# Mutations in a minibinder against a glutathione-specific gamma-glutamylcyclotransferase

Target, glutathione-specific gamma-glutamylcyclotransferase from an Alphaproteobacteria bacterium: MLLKVRPESSPLRSPGDELRSLNSTGPVKRFDGPFTPLEDAERNASLQRFLDEMPPGDQWIIAYGSLMWDREAFPYRDTASALVYGFHRRFCIWTVLARGTPEMPGLSLGLEPGGSCRGLALRIDRGRVLEAFDKVWRREMYTACYEPRWVTACLKDRTIAAVVFVARRDHIQYAGGLSPQTIALHIARAHGRRGSCRDYLADTLENLNALGVRDRKLERLLELVDSQSHNPTTIKAGN

Starting binder: SSREFSRDLARFDAILRARERARRAGDGDRAAALRNELTLMMFRLPDRFGDDPDQARRIERAYHRLV

Modelled complex:
Amino acid sequence: MLLKVRPESSPLRSPGDELRSLNSTGPVKRFDGPFTPLEDAERNASLQRFLDEMPPGDQWIIAYGSLMWDREAFPYRDTASALVYGFHRRFCIWTVLARGTPEMPGLSLGLEPGGSCRGLALRIDRGRVLEAFDKVWRREMYTACYEPRWVTACLKDRTIAAVVFVARRDHIQYAGGLSPQTIALHIARAHGRRGSCRDYLADTLENLNALGVRDRKLERLLELVDSQSHNPTTIKAGN
Amino acid sequence: SSREFSRDLARFDAILRARERARRAGDGDRAAALRNELTLMMFRLPDRFGDDPDQARRIERAYHRLV
């Protein structure tokens, strides 16, 4: 069964889009640290490996966040509800431009090992795979804070091989080991060029719900975020 | 200022050493917390001091000690 992708867009699609937006304002010749773009050759080598490994026929990309509602990210023909075992959504990637600043960083969505994740499988016609994969690699591999993985995804009546971009846990942008309270604190405070990190979380939930995807952990996270905004005096110094 | 930069780099180095001690002790929660602190410093240092070529080079050396 194919699900329709809602036409509403999200303000920012990935950490790579965030950094690209800043670099488009002109050349900056200084050390960028963890925000240094992955070299074209390295991105293309990753892409080529997946092109070499792909099974015959149409290909599939699993979307679990903004890619689920960004209809113009790359060419695809159809979508289907898909369940991926072994990974779950979490706000686990540090961001400092669209939804935060270096002084007050925000968090963005990634997949971590464990549990399961319901998202969309985006079907790509065999003849358009090179174009579509190139676009999604450019989007998702900007700093290499995500890495591509082959997964088996469960559709309504069959399984498929698909590519999904998961959080790279050895990358400096990976925000591992944070408590839900600490994640909520950062989301409640962070604001960047595209608005607040809180609105990013709320928009993510709204779009998931509109696509029939319920994520109770993110719902509880938004509740935690909003409770901190109502009780600023309960926020302690970092002792 | 040059004094602020030197203080921040010394703090970075101290946290880096504390993280290595936590890793050796098997204290994964503390090691993760210290890694996040180092990451947040690596967001701020280039933003605050990266326009000075000498400070940028020292930040880059500090970054390579983390990764």

All structures and binding effects described here are computational predictions, not measurements.

## Binder helix 2 near target H171, W94 and G176

The R35Y+N36H design is predicted to bind less well than the start. Originally, binder R35 hydrogen-bonds to the target's H171 backbone, while binder N36 lies against target W94 and hydrogen-bonds to it and to the G176 backbone. The variant cannot be placed reliably, so neither ring can be blamed individually.

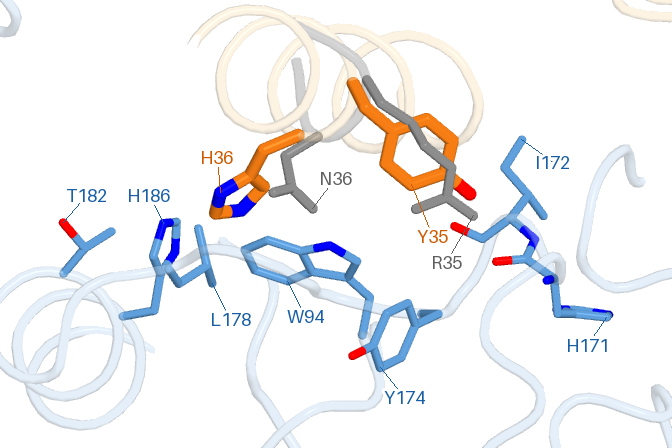
R35Y+N36H overlaid on the earlier pose near target W94, H171 and Y174, with old side chains gray, new ones orange and target residues blue. These views use one predicted model apiece and draw its polar contacts as dashes; the description keeps to bonds found in a majority of the models.

With R35K, the binder is predicted to hold the target more firmly. Lysine keeps the hydrogen bond to the target's H171 backbone and adds one to the Y174 backbone, suggesting that its compact amine suits the carbonyls of this loop. This design becomes the running best.

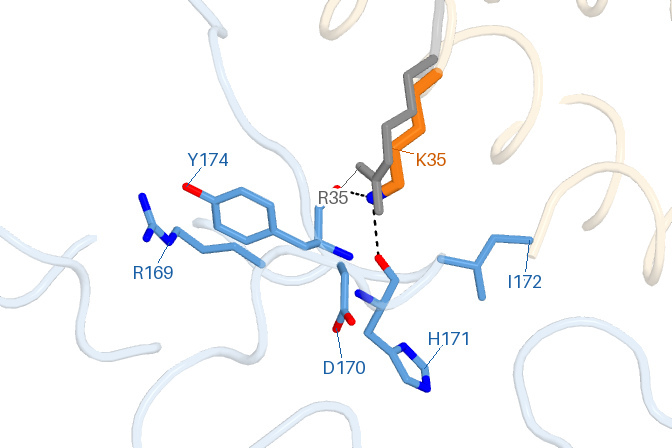
R35K beside target H171, I172 and Y174.

For N36S+E60Y, the computed effect on binding is strongly unfavorable, and the pose is uncertain. Serine may be too short to link target W94 and G176 as asparagine does. However, binder E60, which rests against target F31 from helix 3, changes at the same time.

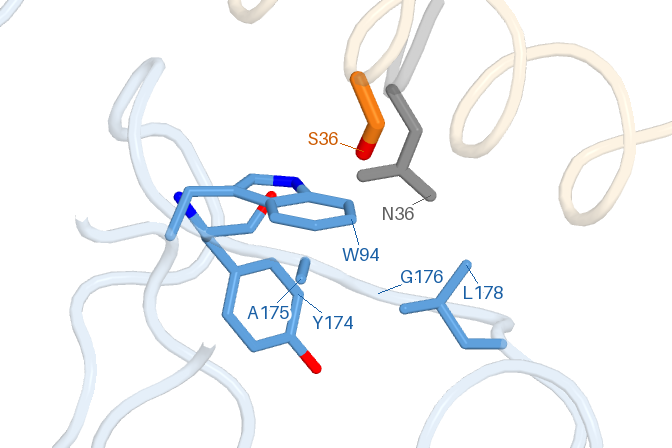
N36S overlaid on the earlier pose near target W94, A175 and G176.

Given A32V, the design is expected to fall short of the running best. Alanine and valine both only graze target G176 and G177, but binder T39 loses contact with target W94. The branched side chain may nudge the helix without gaining anything itself.

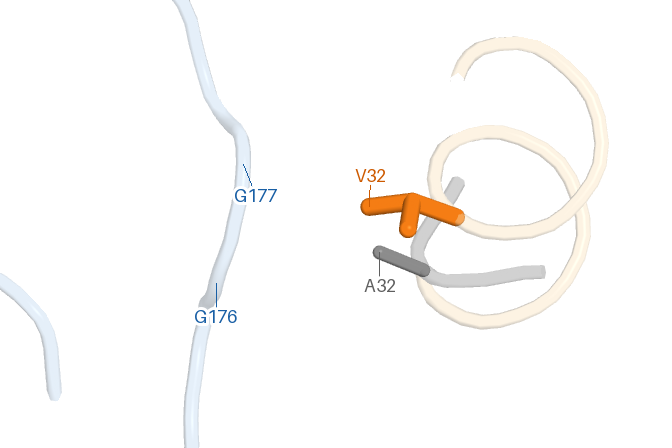
A32V beside target G176 and G177.

N36K+D51Y is predicted to be highly detrimental, with no dependable binding geometry. It replaces both the asparagine that bonds to target W94 and G176 and a loop aspartate that forms a salt bridge with target K29. Lysine's side chain is longer and cannot accept hydrogen bonds, so it is plausibly a poor substitute.

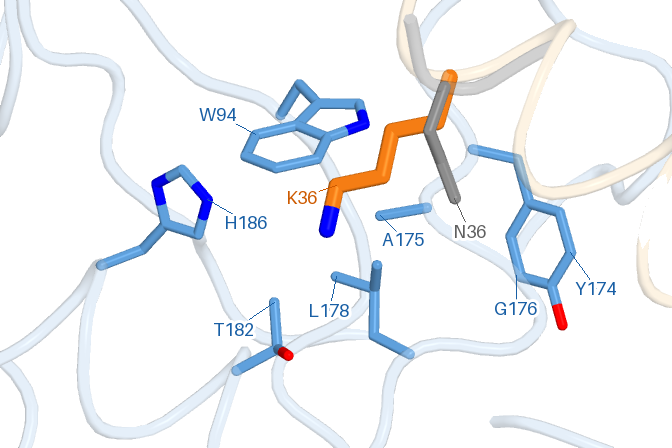
N36K overlaid on the earlier pose near target W94, G176 and L178.

## The target's P102 patch and K29–F31 loop

With F43W+E60R, the modelled hold on the target weakens. Binder F43 sits among target P34, F35, W94, V96 and P102, and the larger tryptophan trades P34 for Q173. Binder R60 leaves target F31 and only brushes D32. Either change could outweigh a new hydrogen bond from binder K35 to the target's I172 backbone.

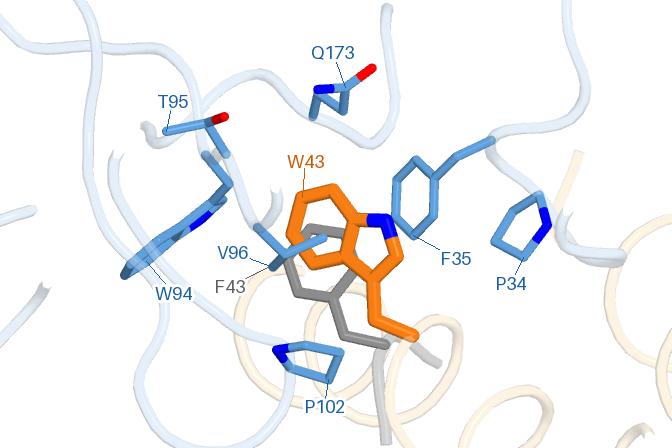
F43W among target P34, F35, W94, V96, P102 and Q173.

The predicted effect of D51E is neutral. Glutamate gives up the salt bridge to target K29 and finds no lasting partner, so that bridge appears to contribute little. The running best retains D51.

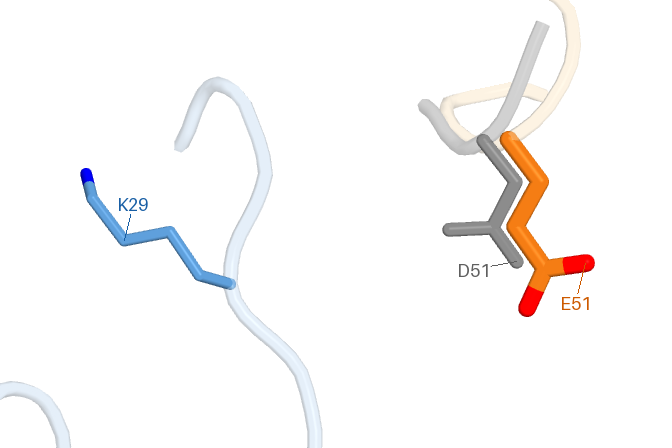
D51E near target K29.

R19Y+E60K is expected to surpass the running best, and both mutations are carried forward. Binder position 19, in helix 1, makes no persistent target contact before or after, and K60 lies against target F31 as glutamate did. Elsewhere, binder D51 gains a salt bridge with target R30, while binder K35 loses its bond to the target's Y174 backbone. Removing a negative charge near target D32 may help, but neither mutation is isolated.

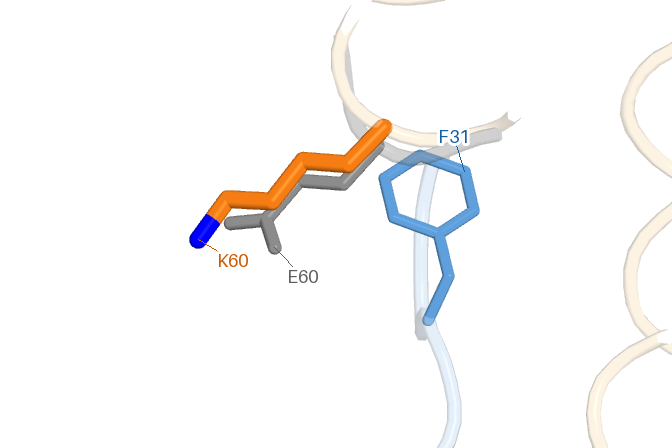
E60K beside target F31.

The R44T+D51E design is computed to be much poorer. Binder T44 sits closer against target P102 and E103 than arginine did, and binder N36 reaches target L178, but E51 drops the salt bridge to target R30. Binder P46 and D47 also lose their backbone hydrogen bonds to R30, and D47 leaves target P102. The end of helix 2 seems to lose its anchoring, through either mutation or both.

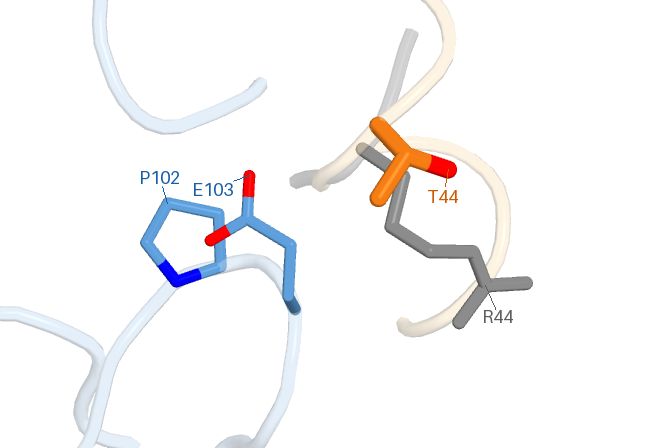
R44T beside target P102 and E103.

## Binder helices 2 and 3 around target I172 and F31

With D13R+T39S, the binder is predicted to grip less firmly. Binder position 13 has no regular target partner in either form. Serine preserves threonine's contact with target I172 and the hydrogen bond to its backbone but, lacking the methyl group, no longer meets target W94. The pose shifts, taking binder P46 off target F31 and breaking the backbone bonds from P46 and D47 to target R30.

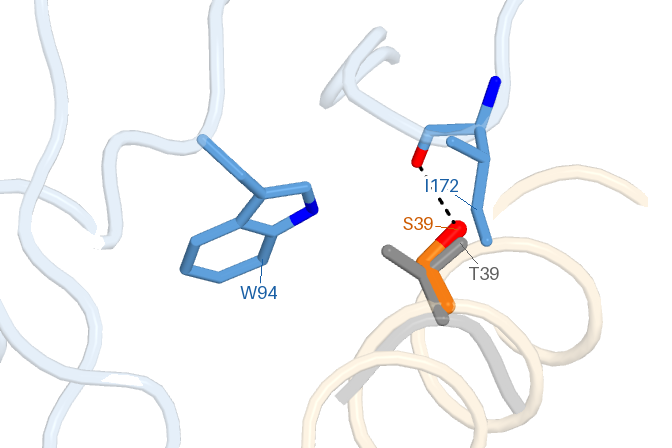
T39S beside target W94 and I172.

For T39S+P46A, the prediction is favorable, and this design becomes the running best. Binder S39 again keeps target I172 and releases W94, while A46 retains proline's contact with target F31. The backbone bonds to target R30 disappear, but binder G50 forms a backbone-to-backbone hydrogen bond with F31, and binder F43 and R44 settle against target I172 and P102, respectively. Removing a rigid proline may let the helix end adjust. Since T39S appears in both designs, its partner mutation evidently matters.

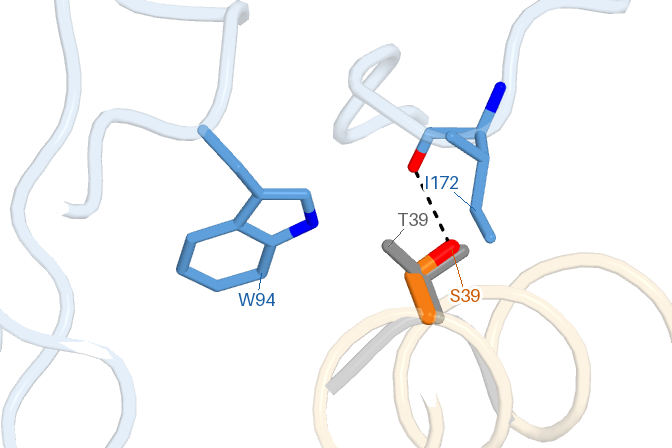
T39S, from the T39S+P46A design, beside target W94 and I172.

Given Y63F+L66E, binding is expected to fall far below the running best. Binder Y63 spans target F31 and I172, whereas phenylalanine keeps only I172. Binder L66 also covers I172, but glutamate, a poor match for that nonpolar side chain, makes no stable contact. Binder G50's bond to target F31 and R44's contact with target P102 go too.

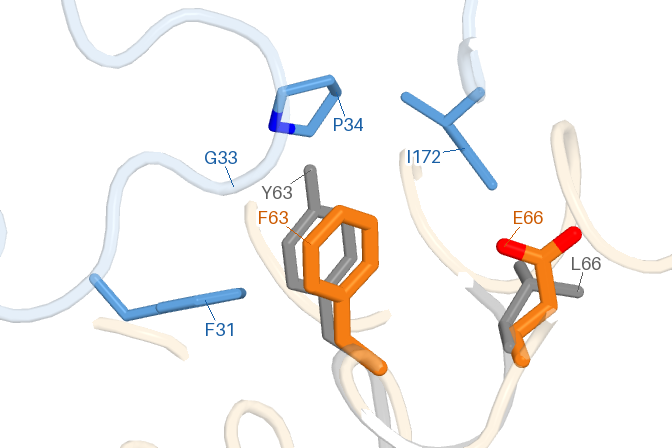
Y63F+L66E near target F31, G33, P34 and I172.

L66F is predicted to be inconsequential and is not adopted. Phenylalanine covers target I172 as leucine does, although binder G50 loses its bond to target F31. The position seems to accept either hydrophobic side chain.

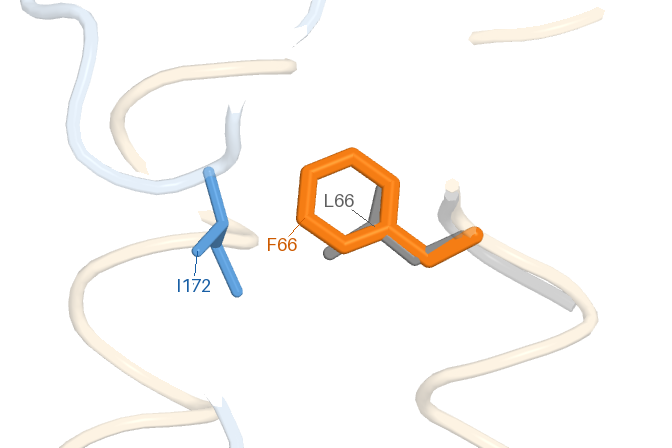
L66F beside target I172.

With D47Y+D51N, the modelled binder holds the target about as firmly as before. Tyrosine removes a negative charge near target E103 and lies against both P102 and E103, while binder N51 moves closer to target R30. Binder N36, M42 and Y63 gain contacts with target L178, P34 and G33, respectively, and binder R44 loses target P102. The contacts do not explain the lack of benefit, and the running best stands.

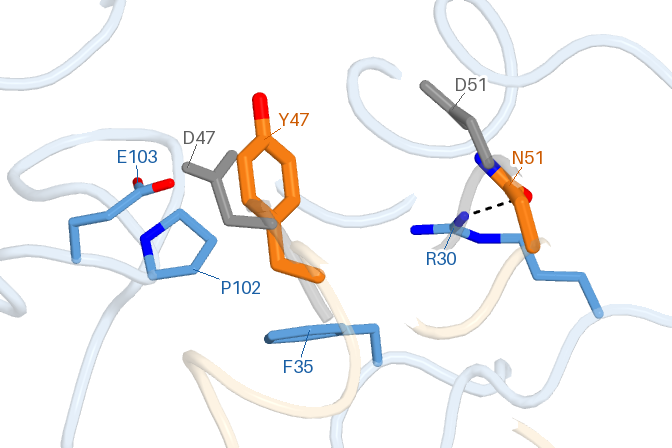
D47Y+D51N near target R30, P102 and E103.

The computed effect of A33R+Y63K is unfavorable. Binder position 33 stays clear of the target. Binder K63 keeps target I172 but loses F31, which binder A56 now touches instead. As with F63, the outcome suggests that tyrosine's reach across both residues is useful, although neither design changes it alone.

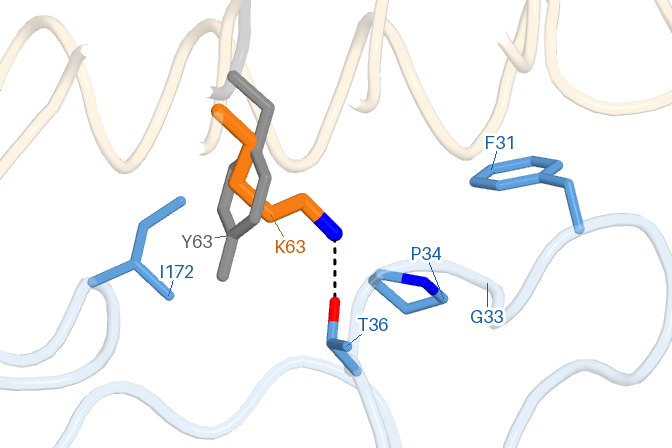
Y63K near target F31, P34 and I172.

## Target W94 and the H171–G176 loop

K35L+N36Y is expected to fall well short of the running best, and its placement is unreliable. Leucine cannot make lysine's hydrogen bond to the target's H171 backbone. Tyrosine is probably too bulky for the site where binder N36 nestles against target W94 and A175 and bonds to W94 and G176.

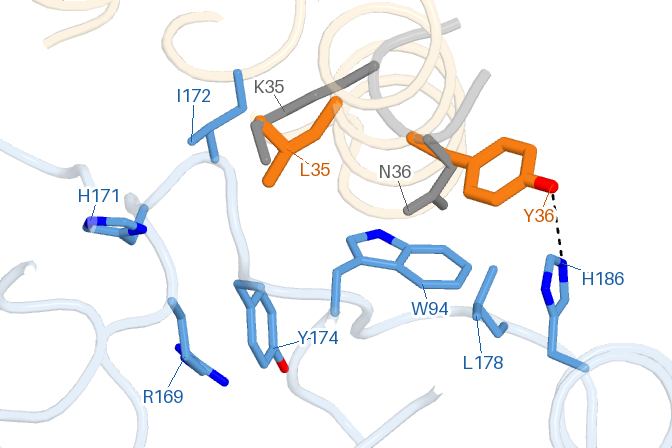
K35L+N36Y overlaid on the earlier pose near target W94, H171 and Y174.

The K35Y+L40S design is predicted to be severely impaired, and it adopts a different pose. Binder S40 abandons leucine's contacts with target W94 and P105. Binder Y35 gives up the target's H171 backbone and instead lies against W94, P105 and I172, perhaps filling the hydrophobic surface that leucine vacates.

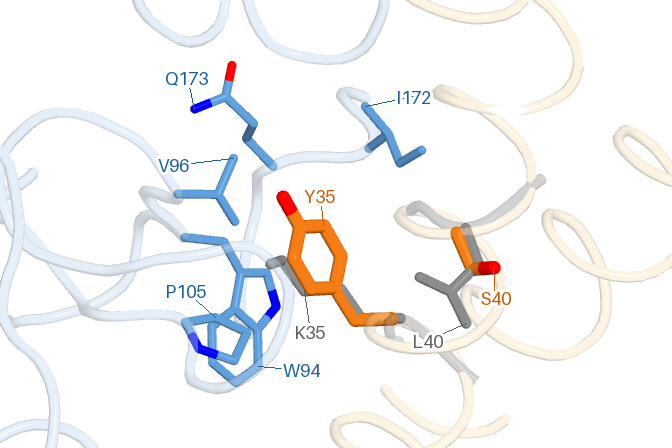
K35Y+L40S near target W94, P105 and I172, with the old binder overlaid on the new pose.

With N36D, the predicted hold is far weaker, and no trustworthy pose emerges. Aspartate nearly matches asparagine in shape, but it is charged and lacks the amide NH₂ that can donate to a backbone carbonyl such as that of target G176. This single mutation indicates that amide chemistry matters here, consistent with the poorer predictions for the designs containing H36, S36, K36 or Y36.

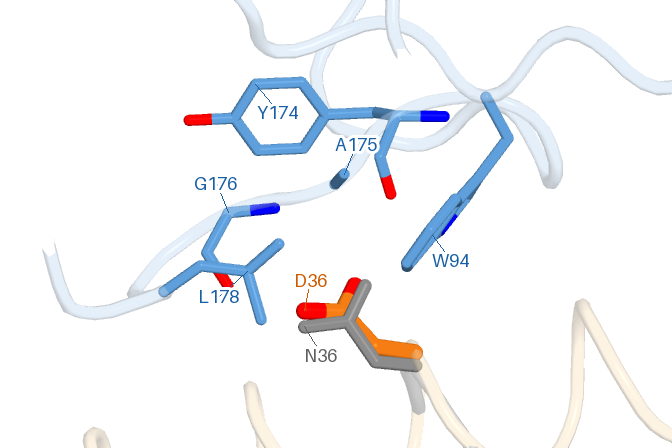
N36D overlaid on the earlier pose near target W94, A175 and G176.

## What the predictions favor

The best design overall carries R19Y+R35K+T39S+P46A+E60K. It has a confidently modelled interface and is predicted to bind far better than the start.

Final binder: SSREFSRDLARFDAILRAYERARRAGDGDRAAALKNELSLMMFRLADRFGDDPDQARRIKRAYHRLV

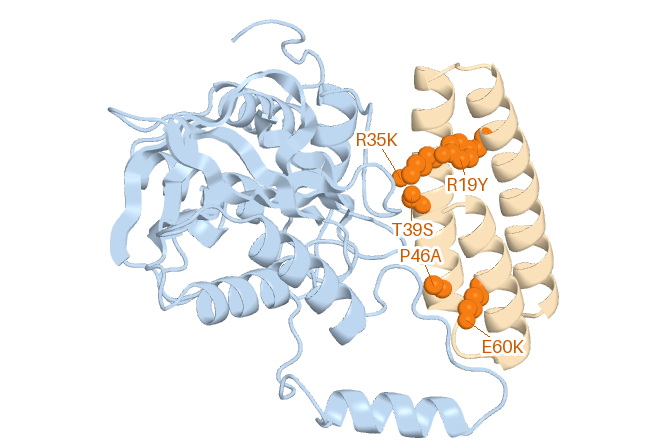
The final complex, with the target pale blue, the binder pale orange and side chains that differ from the start as orange spheres.

The predictions favor a binder that hydrogen-bonds to the target's H171–G176 backbone and covers the neighboring nonpolar surface. Binder position 36 is best left as asparagine, linking target W94 and G176. Position 35 favors lysine over arginine for bonding to the loop, and position 39 suits a small hydroxyl side chain against target I172, with serine favored when paired with A46.

The hydrophobic contacts center on binder F43, among target P34, F35, W94, V96 and P102, with binder L40 covering W94 and P105. Binder M42, Y63 and a leucine or phenylalanine at 66 surround target I172, while binder A46, I59, K60 and Y63 meet target F31. Binder positions 47 and 51 appear more tolerant, and extra contacts there bring no predicted gain.

The clearest mutations to avoid are aspartate at binder position 36 and valine at 32. Paired mutations also caution against other replacements at 36, enlarging F43, replacing R44 or Y63, and putting polar side chains at 40 or 66.